The starting design is a 71-residue helical minibinder set against a DUF6527 family protein from Gammaproteobacteria.

Target: MIWLARIWAAIRKVVSRWFETELRTYRVEGDTLPKYIHSNHLIHLVDDGESWSAAFMCPCGCGDVLEVALIKNARQSWTLSVDAENRPTLHPSIWRTTGCRSHFWIRKGHIHWCGKTG

Starting design: GIKNEPTEEDVERLLKEDPRKGLMLLKFVLKQEARETKDPEEKRRLEAAIKVVEYFQENYPDELIELLKAQ

Computed backbone of the complex, before any changes:
């Protein structure tokens, strides 16, 4: 009884790791998103040598594509850093005011969900 | 919408402080509005405005900046 439950929990953990999303950065030239964005990619749009935006599928599963500005010197914009393994970090958090209203951080390619504070 | 998205107010400020980045931000805001609008006529006007900005950005960027700052 207890051993069956523990084995089943371990199997679920292994399976969930196989489907865990870890984002990798994919650079695209221009200011226009590709038609298709893979759920494991963060698209880094670079226009004429300048960062334009970061775009990715909303990690909640709603199917929305999110695009945030990476425009230097703008007050309301984001910063993107990419590590040696192409894992993105975005600052600040993503806090949607419409749609699914998700709130999360992207750090080293992982999604860190925030609590609801309003 | 997402909290911390660029605003028209920041476009006006940035056009004065870093004009080339101000033009980039303007284009970003226009494209975002064109993406979000449900009015086909407004969408066409925004897309036309984007094309005008791109043309001047490529050919007459200083002139475009001065025109926008005079508003």
């Amino acid at each position: 009884m207890i051993w069956l439950a523990r084995i089943w929990a371990a199997i679920r953990k292994v399976v969930s790791r196989w489907f865990e999303t870890e984002l990798r950065t994919y650079r695209v030239e221009g200011d226009t998103l590709p038609k298709y964005i893979h759920s494991n990619h963060l698209i880094h749009l670079v226009d004429d040598g300048e960062s334009w935006s970061a775009a990715f599928m909303c990690p909640c599963g709603c199917g929305d594509v999110l695009e945030v500005a990476l425009i230097k010197n703008a007050r309301q914009s984001w910063t993107l850093s990419v590590d040696a393994e192409n894992r993105p970090t975005l600052h600040p958090s993503i806090w949607r005011t419409t749609g699914c209203r998700s709130h999360f951080w992207i750090r080293k390619g992982h999604i860190h969900w925030c609590g609801k504070t309003g | 919408g997402i909290k911390n998205e660029p605003t028209e107010e920041d476009v006006e400020r940035l056009l004065k402080e870093d004009p080339r980045k101000g033009l980039m931000l303007l284009k970003f805001v226009l494209k975002q509005e064109a993406r979000e609008t449900k009015d086909p006529e407004e969408k066409r006007r925004l897309e036309a405005a984007i094309k005008v900005v791109e043309y001047f950005q490529e050919n007459y960027p200083d002139e475009l900046i001065e025109l926008l700052k005079a508003q």

The binder's N-terminal tail runs alongside target W95 and T97, helix 1 meets the loop around N73 to R75, and helix 2 lies across the strands carrying W52 and E67. Every structure and outcome here comes from prediction, with nothing measured at the bench. Each variant is built on, and compared with, the best design so far: the template. Mutations always refer to the binder.

What does K3→R + R35→V do? K3 pairs its backbone with target W95 and rests against W95 and T97, while R35 forms a salt bridge with target E67. The variant is a far poorer predicted binder, with no reliable placement. Losing the bridge may matter, though either mutation could be responsible.

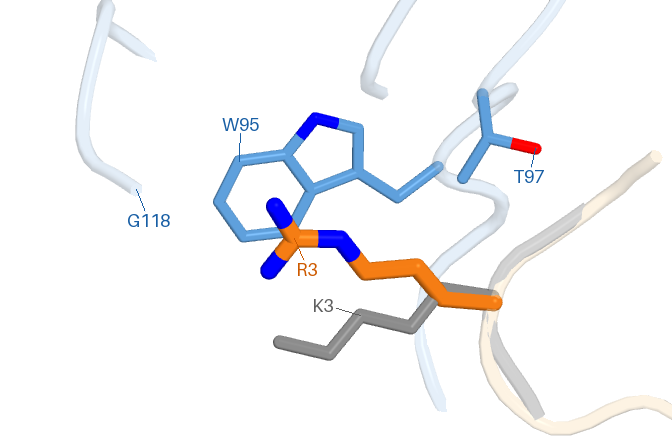
K3→R beside target W95, T97 and G118, with the old side chain gray, the new one orange and target residues blue. Dashes in these pictures mark polar contacts in a single prediction; some don't hold up in repeat predictions, and the text doesn't count them.

How does K27→I fare? This helix 2 lysine bridges target D31 and D47 and leans on W52. The mutation is predicted to be strongly deleterious, and the binder's position becomes uncertain. A branched hydrocarbon presumably cannot replace a positive charge between two carboxylates.

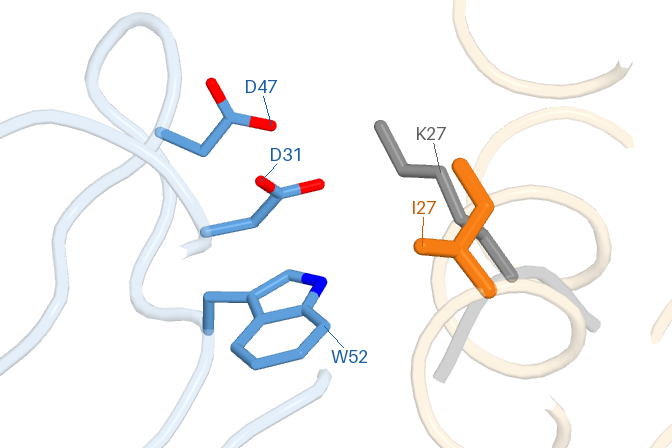
K27→I with target D31, D47 and W52.

What about I2→D + F28→L? I2 nestles against target W78 and I94, and F28 covers W52, E67, V68, A69 and I71. The result is a much poorer predicted binder that finds no dependable pose. Both mutations remove nonpolar surface, a likely but shared cause.

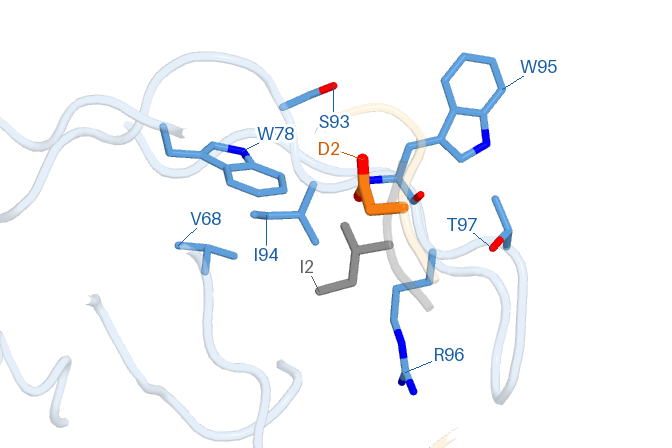
I2→D among target residues including W78, I94 and W95.

Where does K21→R + M24→L lead? In helix 2, K21 pairs with target E50 and touches K72, while M24 lies on E50, W52 and I71. The variant is a better predicted binder and becomes the template. R21 keeps the E50 bridge despite the like charge of K72. L24 trades I71 for D47 and adds a backbone hydrogen bond to W52. The helix may be seated more snugly, but neither mutation can claim that alone.

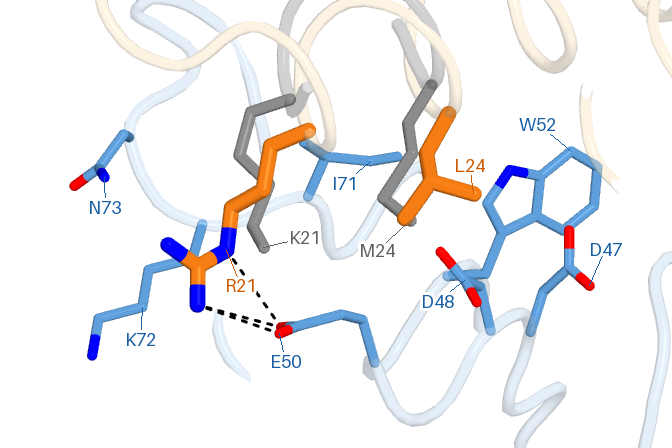
K21→R + M24→L near target D47, E50, W52, I71 and K72.

What comes of D10→K + K27→E? D10, in helix 1, rests on target R75, and K27 still holds target D31 and D47. Together the mutations are predicted to be highly deleterious, leaving no credible complex. Each puts like charges side by side, so repulsion is plausible at either site.

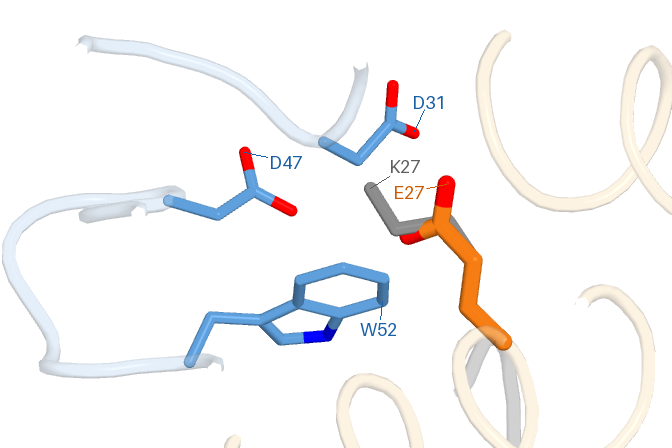
K27→E laid onto the template's pose, with target D31, D47 and W52.

How does D18→L play out? D18 sits in the loop between helices 1 and 2, hydrogen bonded to target N73. This is a far poorer predicted binder, with an unresolved pose. Leucine cannot make that bond and may also suit the turn badly.

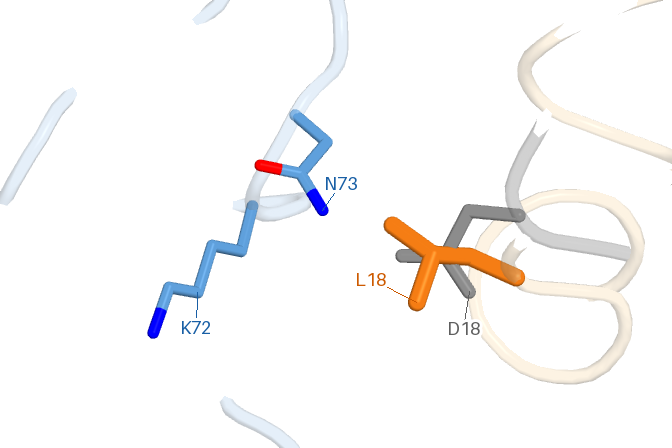
D18→L laid onto the template's pose, beside target K72 and N73.

What happens with K3→E + Q57→L? K3 lies along target W95 and T97, while Q57 in helix 3 only grazes target D47 and D48. The pair is predicted to be deleterious. E3 preserves the lysine's contacts and L57 makes no lasting ones. Elsewhere, binder L24 loses target D47, E50 and its bond to W52, a shift the local contacts do not explain.

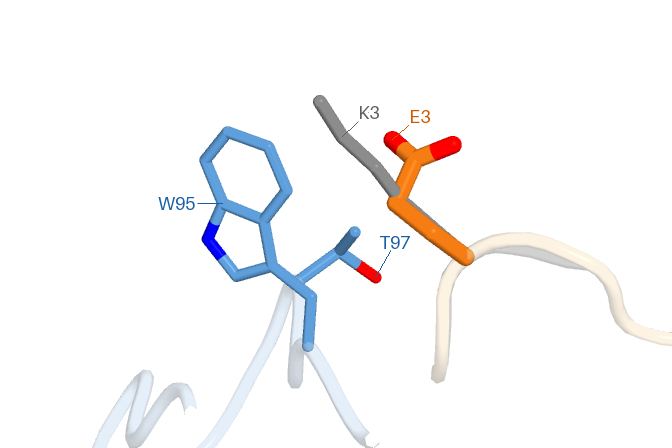
K3→E against target W95 and T97.

What does K27→Y + E54→K bring? K27 bridges both target aspartates, while E54 in helix 3 sits close to the like charge of target D31. The variant is a poorer predicted binder. Y27 hydrogen bonds to D31 and touches W52, and K54 forms a salt bridge with D31. Neither reaches D47, however, and losing the two bridges from position 27 may outweigh the new one.

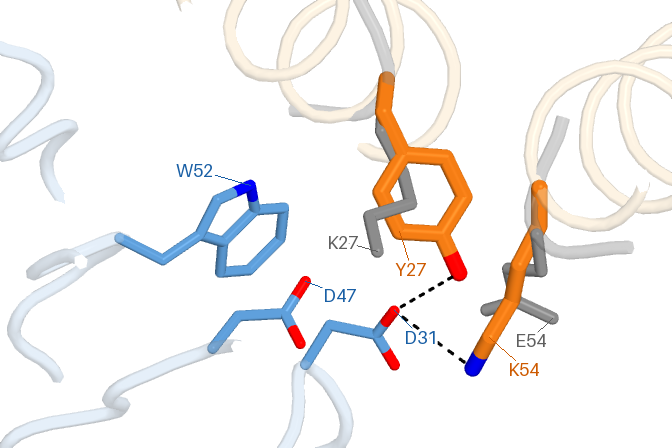
K27→Y + E54→K with target D31, D47 and W52.

How about E5→H + P6→T? In the tail, E5 just brushes target Q76 and W78, and P6 sits on target A69. The change is predicted to be severely deleterious, and no trustworthy pose emerges. Proline's rigid ring may help hold the tail in shape, although histidine could also be at fault.

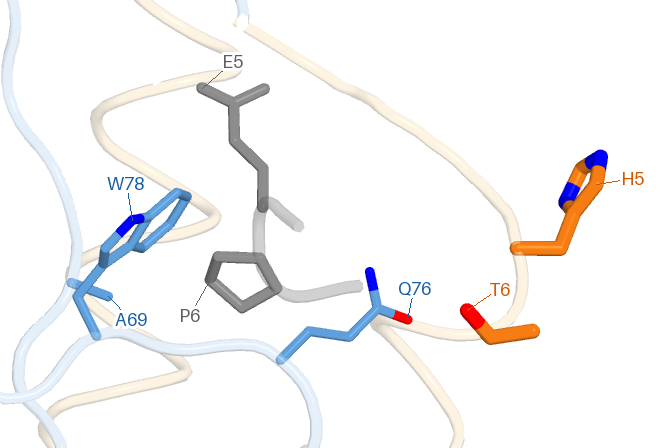
E5→H + P6→T laid onto the template's pose, near target A69, Q76 and W78.

What follows from L24→K + L26→M? L24 fits against target D47, E50 and W52, while L26 has no regular contact with the target. Out comes a poorer predicted binder. K24 stays on W52 and bridges D47, but binder K27 loses its own D47 bridge and binder D18 lets go of target N73. The two lysines may be competing for one partner. M26 stays clear of the target, though an internal effect is possible.

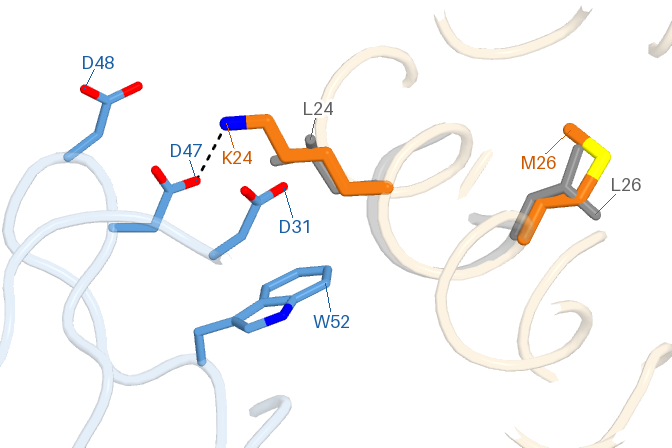
L24→K + L26→M near target D31, D47, D48 and W52, with the old binder laid onto the new pose.

What is the effect of F28→M + E54→L? F28 now spans target W52, S53, E67, V68 and A69, and E54 neighbors target D31. The combination is predicted to be strongly deleterious. M28 picks up I71 but loses E67 and V68, while L54 hardly reaches D31. A slender chain probably covers the strands less well than a flat ring, though the mutations are not separated.

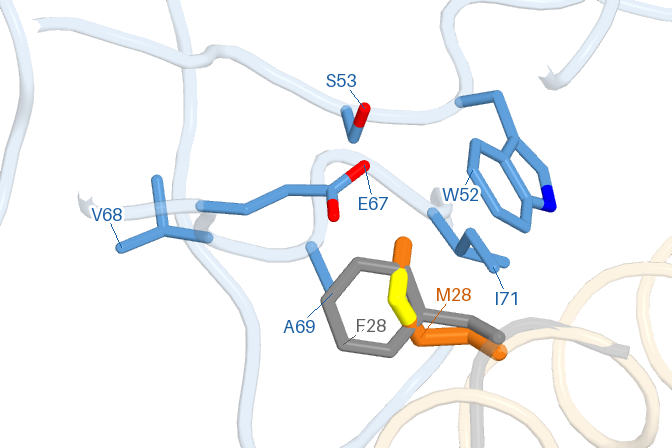
F28→M over target W52, S53, E67, V68, A69 and I71.

How does N4→V + L24→H turn out? N4 touches target Q76 and W78 and hydrogen bonds to the S77 backbone, while L24 sits by target D47, E50 and W52. It is a much poorer predicted binder, lacking a convincing placement. Valine's side chain cannot supply that bond, and a polar ring may fit leucine's spot poorly.

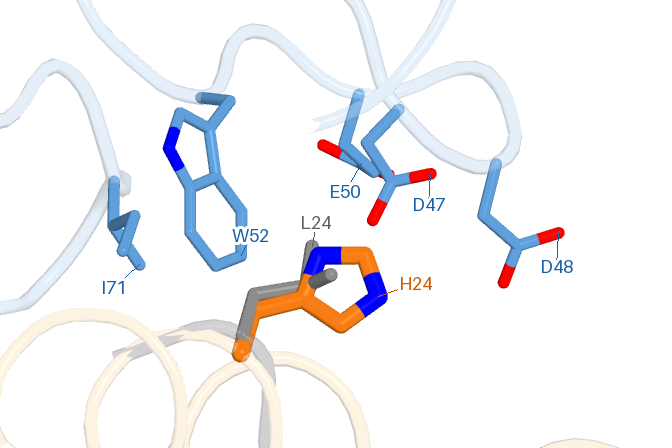
L24→H among target D47, D48, E50, W52 and I71.

What do L25→K + E54→M do? L25 presses on target I71 and A74, and E54 lies beside target D31. They are predicted to be highly deleterious, with the binding mode left in doubt. Pushing a charge into a nonpolar contact seems the likelier cause, but methionine is not tested alone.

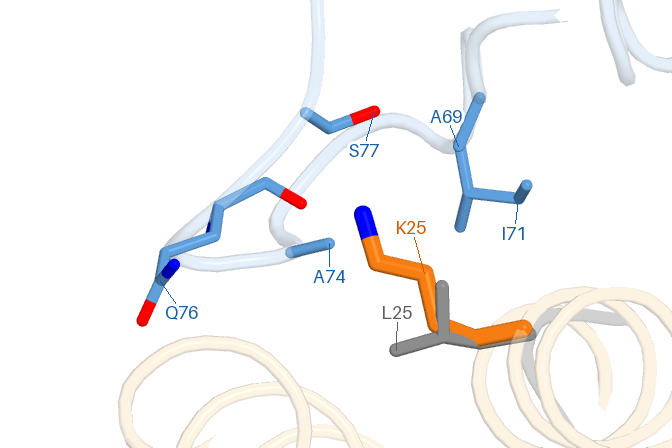
L25→K laid onto the template's pose, near target A69, I71 and A74.

Where does E5→Q + K51→E take the design? E5 skims target Q76 and W78, while K51 in helix 3 makes no consistent contact. The pair is predicted to be beneficial, and both are carried forward. Q5 lies against W78 and hydrogen bonds to the backbone of target E67. Binder D10 gains a bond to Q76, and binder I2 trades target I94 for L66. Glutamine's amide can donate a hydrogen bond where a carboxylate cannot, which may anchor the tail. E51 stays off the interface, but could contribute indirectly.

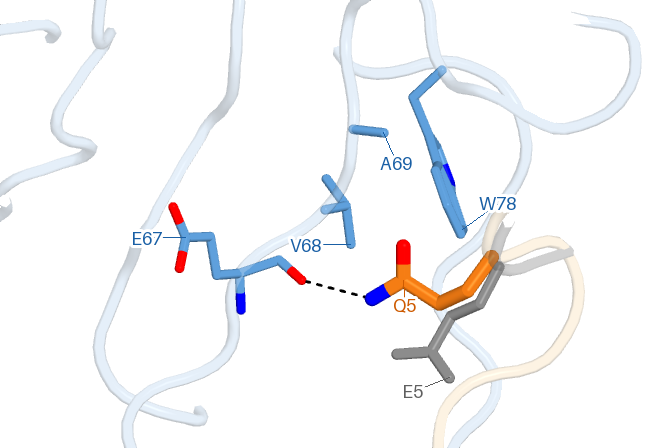
E5→Q beside target E67, V68, A69 and W78.

What about E54→R alone? The glutamate still faces the negative charge of target D31. This variant is a better predicted binder and takes over as the template. R54 forms a salt bridge with D31 and a hydrogen bond with target T32, while binder K31 moves its salt bridge from D31 to target E67. Turning repulsion into attraction probably explains the gain. The earlier lysine here also bridged D31, but K27→Y may have masked any benefit.

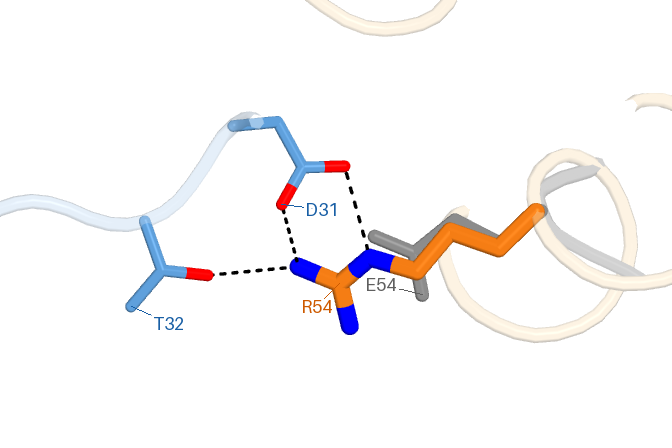
E54→R with target D31 and T32.

What does R45→A + E58→K change? Neither helix 3 residue stays in touch with the target. The pair is predicted to be neutral, so the template is kept. The replacements make no sustained contacts either, which probably accounts for the lack of effect.

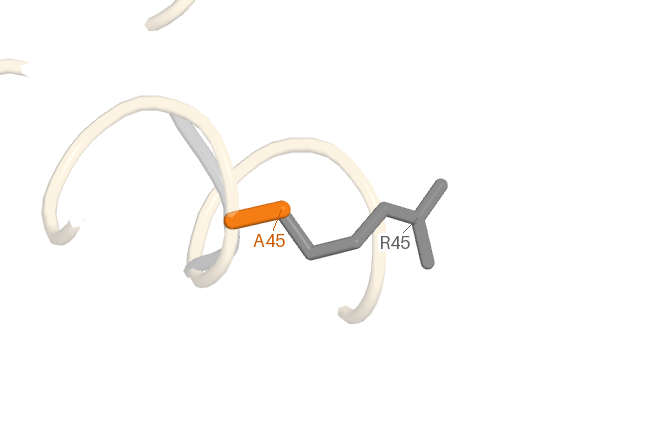
R45→A, with no target residue close enough to be drawn.

The best design overall carries E5→Q + K21→R + M24→L + K51→E + E54→R. It is a far better predicted binder than the start, with a confidently modelled interface.

Final design: GIKNQPTEEDVERLLKEDPRRGLLLLKFVLKQEARETKDPEEKRRLEAAIEVVRYFQENYPDELIELLKAQ

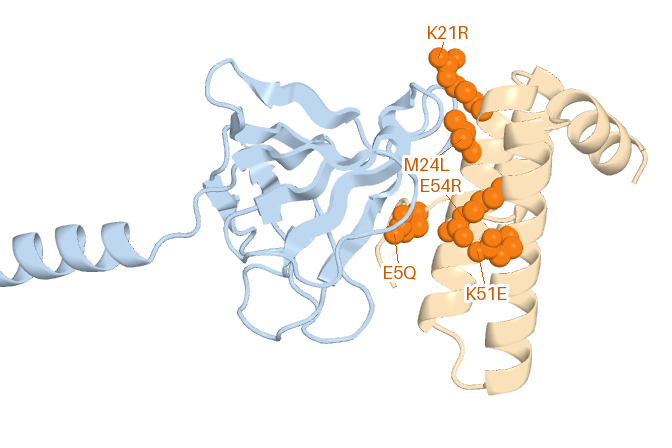
The final complex, with the target pale blue, the binder pale orange and the mutated side chains as orange spheres.

For this target, the predictions favor a nonpolar center ringed by well-placed positive charges. Binder L24, L25 and the aromatic F28 cover target W52, A69, I71 and A74. Around them, binder K27 holds target D31 and D47, R54 engages D31, R21 meets E50, and K31 and R35 pair with E67. The tail contributes backbone pairing with target W95 and T97, nonpolar contacts from I2 and P6, and amides at positions 4 and 5, while binder D18 bonds to target N73.

Single mutations give the firmest advice: keep lysine at 27 and aspartate at 18, and prefer arginine to glutamate at 54. Paired mutations suggest, less certainly, avoiding polar or charged side chains at 2, 24 and 25, a smaller residue at 28, and the loss of P6 or R35.